A binder for this site on the regulatory protein ArsR from Caldicellulosiruptor has to satisfy two kinds of chemistry at once. Nonpolar side chains on the target's helices lie among charged and polar groups, which need hydrogen-bond partners in place of any water that a binder displaces.

Target sequence: MTRLNEILYALSDTTRLRILNILAHREQNVSSLVHLIQESQPKVSRHLAYLKNVGLIEARNHAQKRIYSIKEDVFEKYPFLKALIQDLAKVDIFANDLRLLSSLS

Starting design, a 123-residue nanobody (VHH): QLQLQESGPGLVKPSETLSLTCTVSGGYVNGGAALWSWIRQPPGKGLEWIGHIGFADSTKYNPSLENRVTISVDTSKNQFSLKLSSVTAADTAVYYCARAHQGSKDRYYFDYRGQGTLVTVSS

Here is the predicted structure of the unmutated complex.
């Protein structure tokens, strides 16, 4: 399976798309993602592990929390992914996530 | 090892446009949720946030400056830029470019900053 196919399979899940869309706009810890997405922490953590294993997101420690973000080079390597995420704002479930994210600031 | 370097004229005449560029190396300006930011420090004063540009070219500016500020990105050169129009002597400052993040419940924080460049507004 090619690298592109791995990425496309990762994108075939609505929850993983919601995670990527949120992380493209603001880095998050697990508990914040659980709050935003309204799924159980085990399910969110499994999706984060999957996205990290395919190289779309990364994790680091900051202020005693584990913070997830889009991996720095992923939009350079895959411009189509940036375009996809930008277009998600036109779809209600993803637009609603961004509204909730904005209200928390 | 991300590095940021400011460049541009050190002297600008009143009423003209201040134009600075930040070159990013060791990373990508086109990446993730990072907020590519401009800050300044006028002589003898504290740091003042000017604004930033983030994902999908979303911009946010200091309300006190927003009518005069444009921040933009050039992904082909891995750079982002500041234009501040209609400058006066009050705009004399050391200008810094920086990378910022915004956490889920917190304020902005910076993890990398350039060395700064002095811009003097004088006749």
């Amino acid at each position: 399976m090619t690298r592109l196919n791995e990425i496309l399979y990762a994108l075939s899940d609505t929850t993983r798309l919601r995670i990527l869309n949120i992380l493209a706009h603001r880095e998050q810890n697990v508990s914040s993602l659980v709050h935003l997405i309204q799924e159980s922490q085990p399910k969110v953590s499994r999706h984060l592990a999957y996205l990290k294993n395919v190289g779309l997101i990364e994790a680091r420690n900051h202020a005693q929390k584990r913070i997830y973000s889009i991996k720095e080079d992923v939009f350079e390597k895959y411009p189509f992914l940036k375009a996809l995420i930008q277009d998600l704002a036109k779809v209600d479930i993803f637009a609603n996530d961004l509204r909730l994210l904005s209200s928390l600031s | 090892q991300l590095q940021l370097q400011e460049s541009g004229p050190g002297l600008v005449k009143p009423s003209e446009t201040l134009s600075l560029t930040c070159t990013v190396s060791g990373g990508y300006v086109n990446g993730g949720a990072a907020l590519w930011s401009w800050i300044r420090q006028p002589p003898g004063k504290g740091l003042e946030w000017i604004g930033h540009i983030g994902f999908a070219d979303s911009t946010k500016y200091n309300p006190s400056l927003e009518n005069r500020v444009t921040i933009s990105v050039d992904t082909s050169k891995n750079q982002f830029s500041l234009k501040l129009s209609s400058v006066t002597a009050a705009d004399t400052a050391v200008y810094y470019c920086a990378r910022a993040h915004q956490g889920s419940k917190d304020r902005y924080y910076f993890d990398y900053r350039g060395q700064g460049t002095l811009v003097t507004v004088s006749s």

Numbering is sequential along each chain and follows no antibody scheme. All structures and binding outcomes here are computed, with no experimental measurements behind them.

Round 1 makes the CDR3 mutations H101Y and G103I. H101 lies against target E27 and hydrogen-bonds to it, while G103 grazes target R26 and E27. In silico, affinity falls far below that of the starting design, which remains the current lead. No reliable complex emerges. Loss of the histidine's hydrogen bond is a plausible cause, but the two mutations cannot be separated.

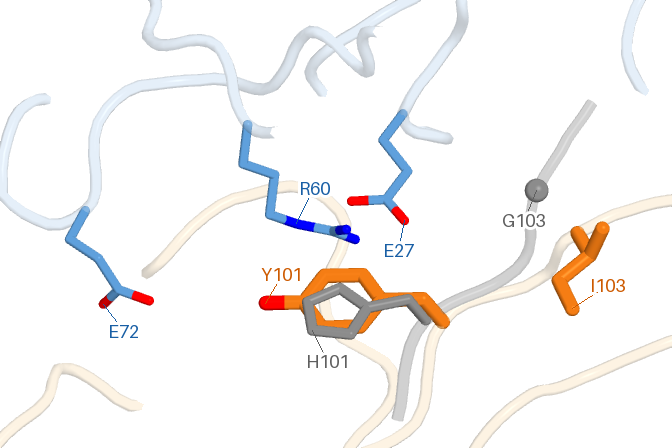
H101Y and G103I near target E27, R60 and E72, with old side chains in gray, new ones in orange and target residues in blue. In every panel, a dashed line is a polar contact in that particular model; the text goes by what most predictions agree on, which may be fewer bonds.

Round 2 pairs G32F in CDR1 with S104Q in CDR3. Binder G32 brushes target A24, I70 and F75, and binder S104 hydrogen-bonds to target S32. This sequence is predicted to bind far more loosely than the current lead. Its placement is uncertain; a phenyl ring may not fit where glycine approaches the target, or glutamine may overreach serine's partner.

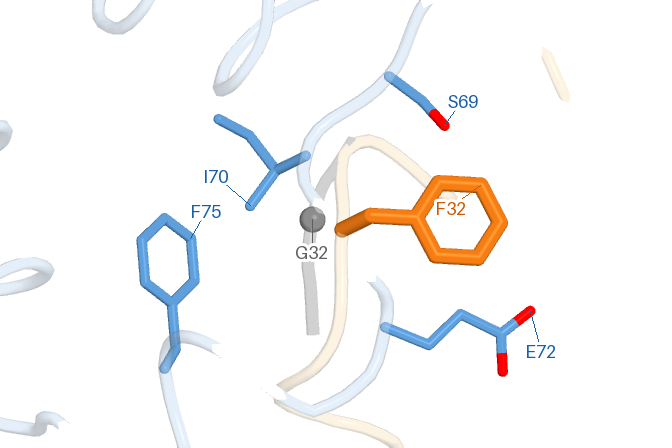
G32F beside target S69, I70, E72 and F75.

Round 3 combines G31P with the CDR2 mutations F55W and A56F. G31 skims target E72 and F75, F55 nestles among target A24, H25, F75, K82, I85 and Q86, and A56 also meets Q86. Bearing these mutations, the binder is expected to bind much less strongly. The model settles on no clear arrangement. Two enlarged neighbors could crowd this helical patch, and proline could distort CDR1.

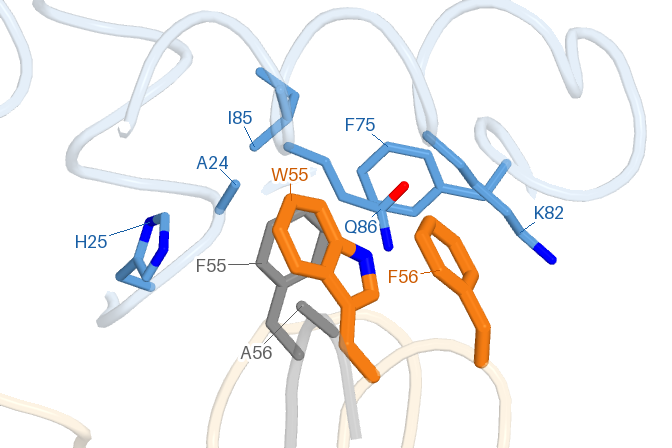
F55W and A56F with target A24, H25, F75, K82, I85 and Q86.

Round 4 introduces N30V and R99N. N30 in CDR1 hydrogen-bonds to target E76 and K82, and R99 in CDR3 forms a salt bridge with target E72. As modeled, the pair appears to impair binding severely. No dependable contacts can be assigned, but valine has no hydrogen-bonding side chain and asparagine has no charge, so either loss could contribute.

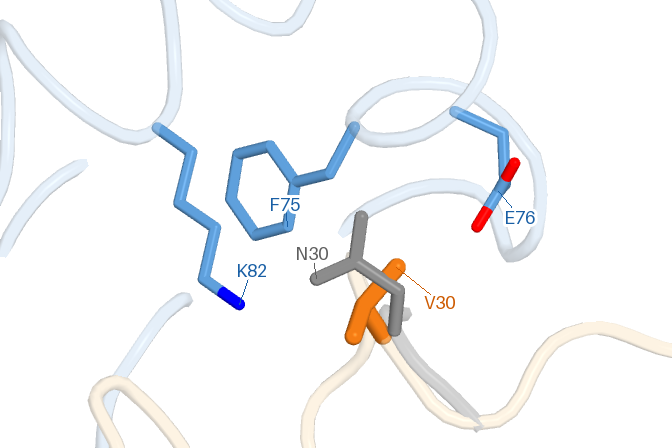
N30V, overlaid on the current lead's pose, near target F75, E76 and K82.

Round 5 tests G32I and R99G, at the glycine bordering target A24, I70 and F75 and the arginine paired with target E72. Grafting them onto the current lead greatly loosens its predicted grip. The complex is poorly defined. Bulk at position 32 and loss of the salt bridge are again both candidate explanations.

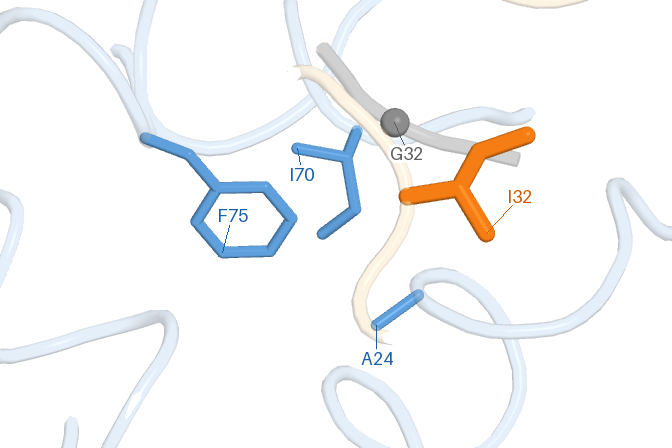
G32I beside target A24, I70 and F75.

Round 6 makes A56L and K105L. A56 rests on target Q86, and K105 in CDR3 holds its positive charge near that of target K65. Computed affinity improves, and the variant becomes the current lead. L56 reaches target K82 as well as Q86, whereas L105 has no lasting contact. Binder A33 gains a backbone-to-backbone hydrogen bond with target A24, binder Y28 picks up target E72, and binder F55 gives up Q86. Leucine at 56 probably covers the aliphatic stems of two long polar side chains, while removing the lysine may relieve repulsion. Either could account for the gain.

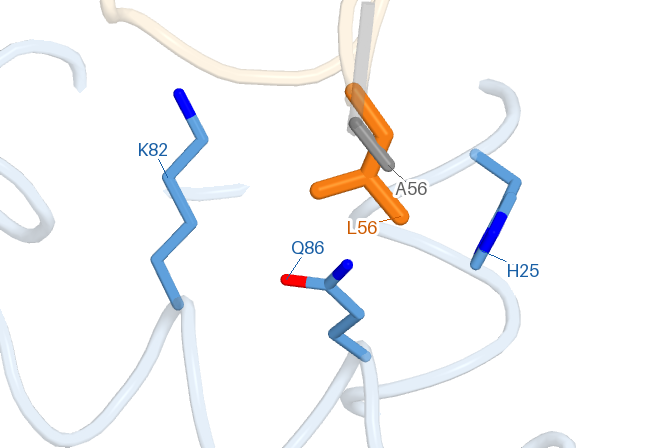
A56L with target H25, K82 and Q86.

Round 7 combines F55Y, L56E and D106S. F55 sits against target A24, H25, F75, K82 and I85, L56 against target K82 and Q86, and D106 in CDR3 against target S105. The resulting sequence is predicted to bind much more loosely. It cannot be placed reliably, perhaps because a hydroxyl and a carboxylate are costly to bury where nonpolar groups sit.

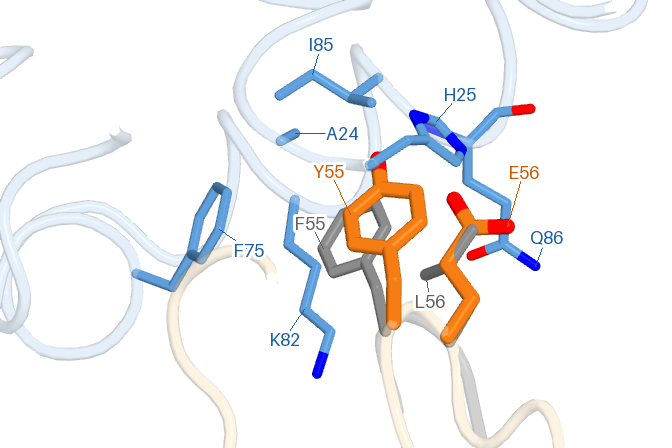
F55Y and L56E, overlaid on the current lead's pose, with target A24, H25, F75, K82, I85 and Q86.

Round 8 pairs F55Y with D106T, altering the ring on the helical patch and the contact with target S105. With these mutations, the binder is expected to bind far less strongly. Its orientation is unresolved even with L56 intact. The tyrosine hydroxyl is a reasonable suspect, although both tyrosine variants also lack D106.

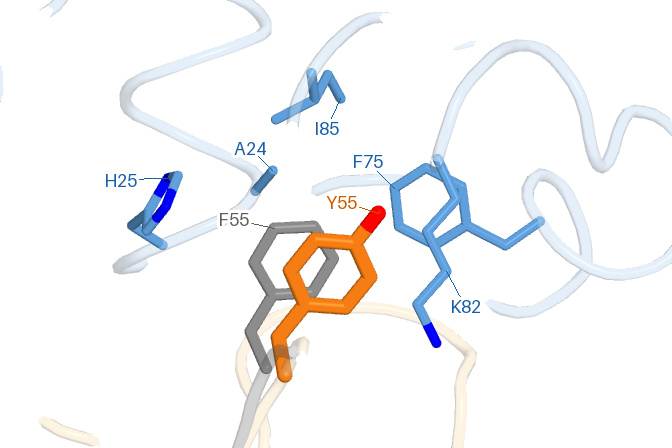
F55Y, overlaid on the current lead's pose, among target A24, H25, F75, K82 and I85.

Round 9 introduces H101A and G103Q, replacing a hydrogen-bond partner of target E27 and the glycine that skirts target R26 and E27. In the model, this appears to impair binding sharply. No trustworthy structure results. Variants with a larger and a smaller residue at 101 now fare alike, suggesting a need for histidine, though position 103 changes in both.

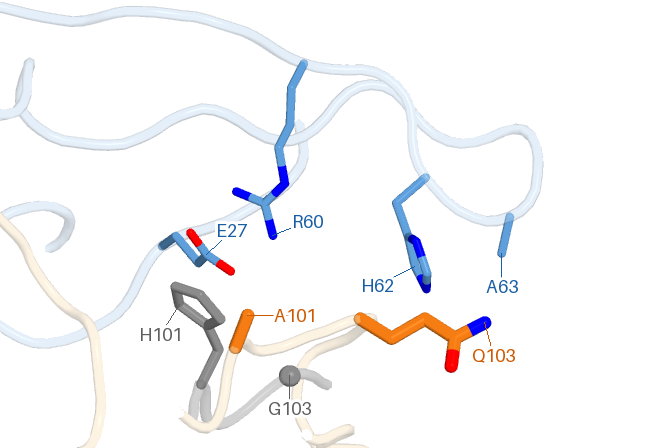
H101A and G103Q near target E27, R60, H62 and A63.

Round 10 tests Y28E and G32Y in CDR1. Y28 lies across target E72, D73 and E76, and G32 just reaches target A24 and F75. Adding the pair to the current lead greatly weakens its computed hold. The bound geometry is uncertain, but glutamate would face three acidic residues, and tyrosine at 32 may lack room.

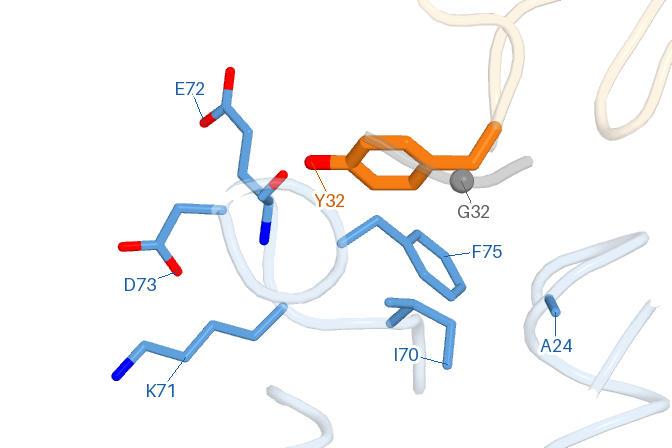
G32Y beside target A24, I70, E72, D73 and F75.

Round 11 makes G32F and D57G. G32 sits at the edge of target A24 and F75, while D57 in CDR2 has no persistent target contact. In silico, affinity declines steeply. No convincing complex forms, as with every bulky replacement of G32 so far. That pattern suggests tight space or a backbone shape requiring glycine, although the position is never mutated alone.

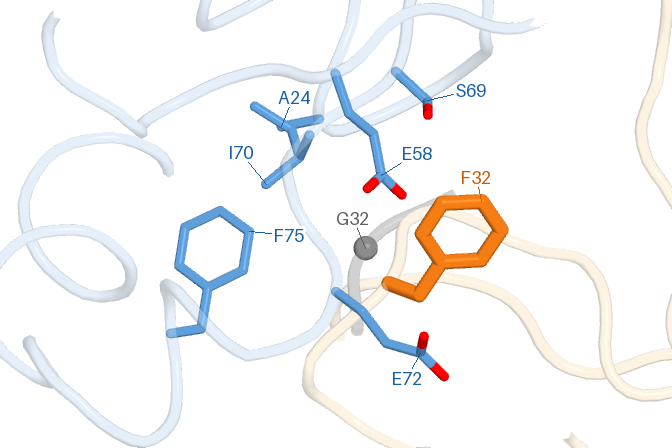
G32F with target A24, E58, S69, I70, E72 and F75.

Round 12 pairs A33S with F55L. A33 in CDR1 bonds to the backbone of target A24 and leans on target H25 and R26; F55 spans the helical patch. This sequence is predicted to bind far more loosely. S33 keeps only the R26 contact, and L55 retains target A24, H25 and F75 but loses K82 and I85. Binder H101 also loses its hydrogen bond to target E27, and binder Y28 its contact with target E72. Leucine seems too small to cover the patch, and either mutation may shift how the binder sits.

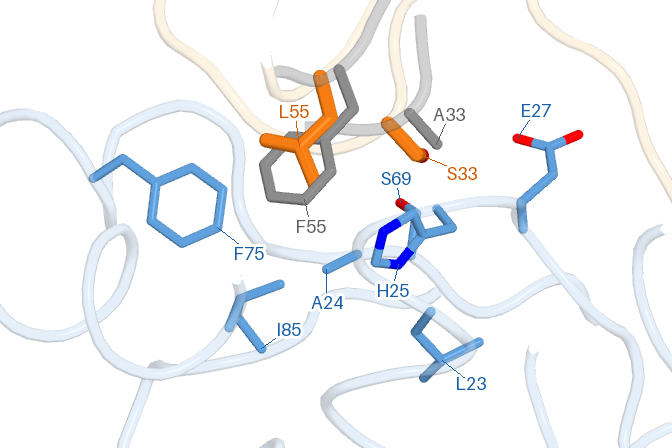
A33S and F55L near target A24, H25, E27, F75 and I85.

Round 13 introduces H101N and Y109E in CDR3. Both original residues hydrogen-bond to target E27, and Y109 also bonds to target R60 and rests on target H62. Carrying these mutations, the binder is expected to bind much more weakly. Its position cannot be established. Asparagine may not reproduce histidine's geometry, while glutamate removes an aromatic surface and could repel E27.

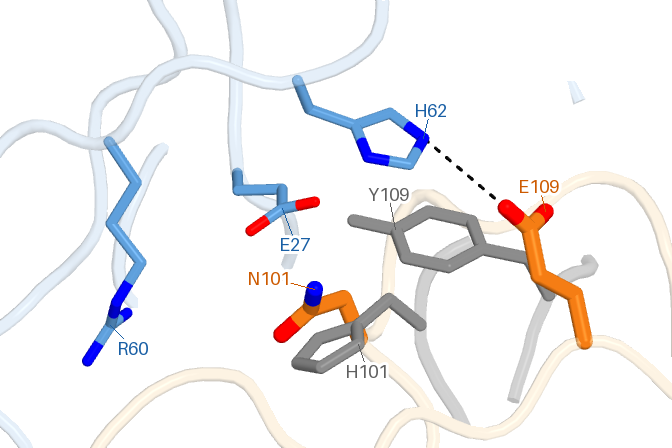
H101N and Y109E with target E27, R60 and H62.

Round 14 combines G103I, L105R and R107G in CDR3. G103 has only glancing contact with target R26 and E27, and the other two have no consistent partner. As modeled, the combination appears to enhance binding, and all three mutations enter the current lead. I103 settles against target E27, binder R105 meets target S105, and G107 stays free, while binder Y28 loses target E72. Added packing may explain the gain, though no single mutation can be credited. Because G103I is tolerated here, H101Y becomes the likelier cause of the decline in round 1.

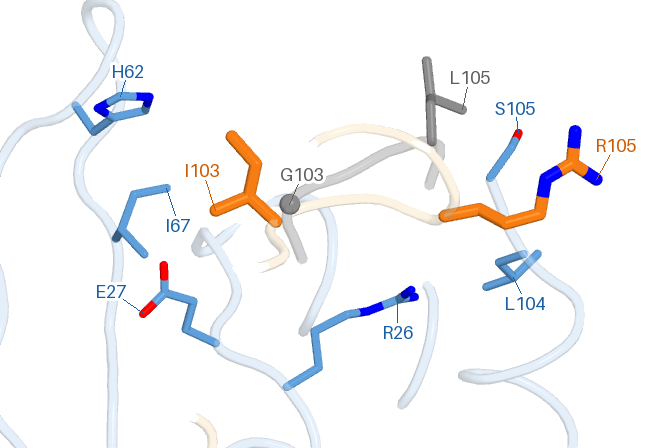
G103I and L105R near target R26, E27, H62, I67, L104 and S105.

Round 15 tests V29I in CDR1 and G107P in CDR3, where neither original residue regularly touches the target. Grafting them onto the current lead greatly loosens its predicted grip. The model yields no reliable complex, and the contacts do not explain why. An effect on loop conformation is possible.

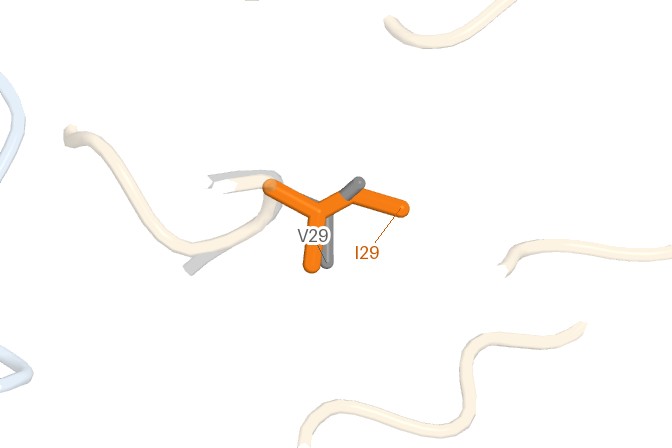
V29I, with no target residue close enough to be drawn.

Round 16 makes G26T, G27H and L56E. In CDR1, G26 has no stable contact and G27 grazes target E72; L56 covers target K82 and Q86. Computed affinity drops far below that of the current lead, and the binding mode is unclear. Both L56E variants fare poorly despite the nearby lysine, suggesting that nonpolar packing matters more here than charge pairing, although each carries other mutations.

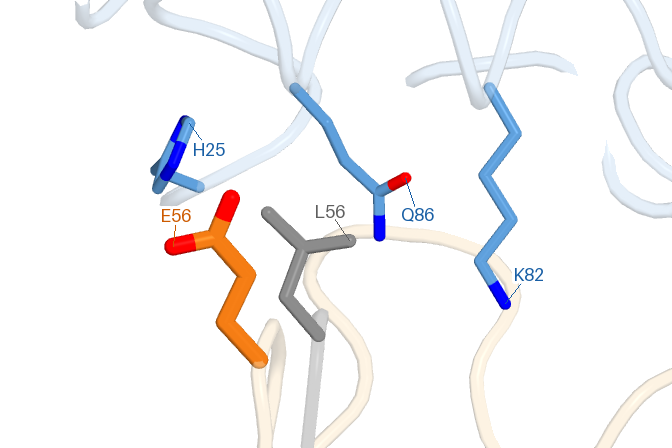
L56E beside target H25, K82 and Q86.

Round 17 combines G26Y, N30W and S104E. G26 lacks a regular partner, N30 hydrogen-bonds to target E76 and K82, and S104 now only brushes target R26 and S105. The sequence is predicted to bind much more loosely. Yet E104 gains a salt bridge to target K65, a hydrogen bond to target N29 and packing against target Q28 and S32, and binder I103 reaches target I67. Y26 remains unengaged, while W30 lies on target F75 and E76 without asparagine's hydrogen bonds. Losing those bonds, or stripping water from the glutamate, may cost more than the new contacts return.

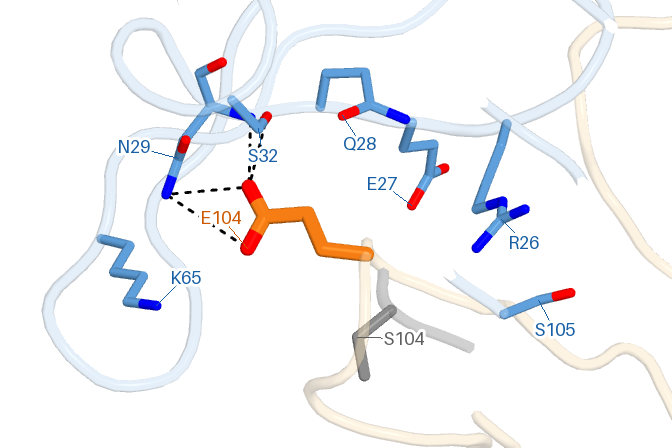
S104E with target R26, E27, Q28, N29, S32, K65 and S105.

Round 18 pairs S104G with G107P. S104 lightly touches target R26 and S105, and G107 has no sustained contact. Bearing both mutations, the binder is expected to bind more strongly, and it becomes the current lead. The backbone of G104 hydrogen-bonds to target R26 and to the backbone of target E27. Binder I103 adds target Q28 and I67, binder Y28 regains target E72, and binder R105 leaves target S105. Glycine probably lets the loop approach more closely, and P107, itself without a steady contact, may stiffen it. Proline's acceptance here points toward V29I in round 15, unless it depends on G104.

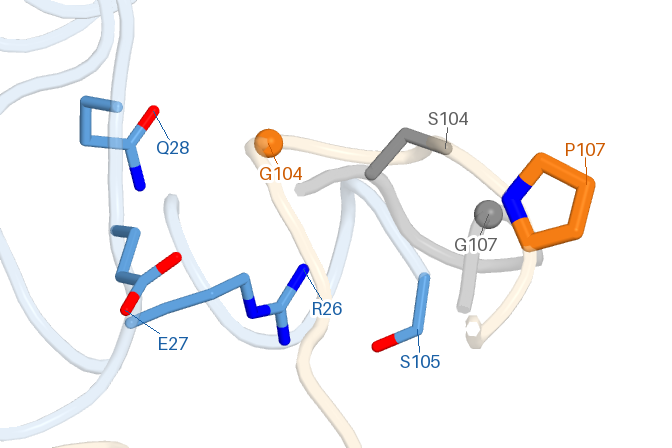
S104G and G107P near target R26, E27, Q28 and S105.

The round 18 variant is the best design overall, with a confidently modeled interface and predicted binding far better than at the start. It differs from the starting design by A56L, G103I, S104G, K105R and R107P.

Final sequence: QLQLQESGPGLVKPSETLSLTCTVSGGYVNGGAALWSWIRQPPGKGLEWIGHIGFLDSTKYNPSLENRVTISVDTSKNQFSLKLSSVTAADTAVYYCARAHQIGRDPYYFDYRGQGTLVTVSS

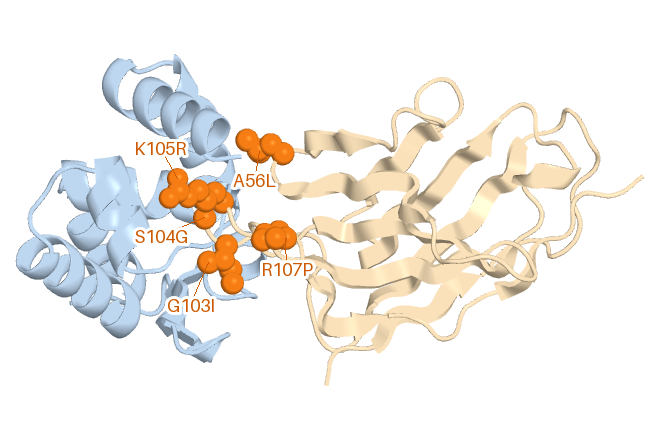
The whole final complex, with the target in pale blue, the binder in pale orange and side chains that differ from the start as orange spheres.

On the target's helical patch, the predictions favor phenylalanine at binder position 55 and a medium-sized nonpolar residue, leucine, at 56. In CDR1 they favor Y28 across the target's acidic E72, D73 and E76, N30 as a hydrogen-bond partner for target E76 and K82, and the small G32 and A33 beside target A24. In CDR3 they favor H101 bonded to target E27, Y109 against target R60 and H62, a branched nonpolar I103, and a glycine at 104 whose backbone can pair with the target loop at R26 and E27.

They disfavor bulk at binder position 32, acidic residues at 28, 56 or 109, a change in size or polarity at 55, and replacement of N30 or H101, and they suggest caution at V29 and R99. Every round changes several residues together, so each of these preferences remains an inference from combinations.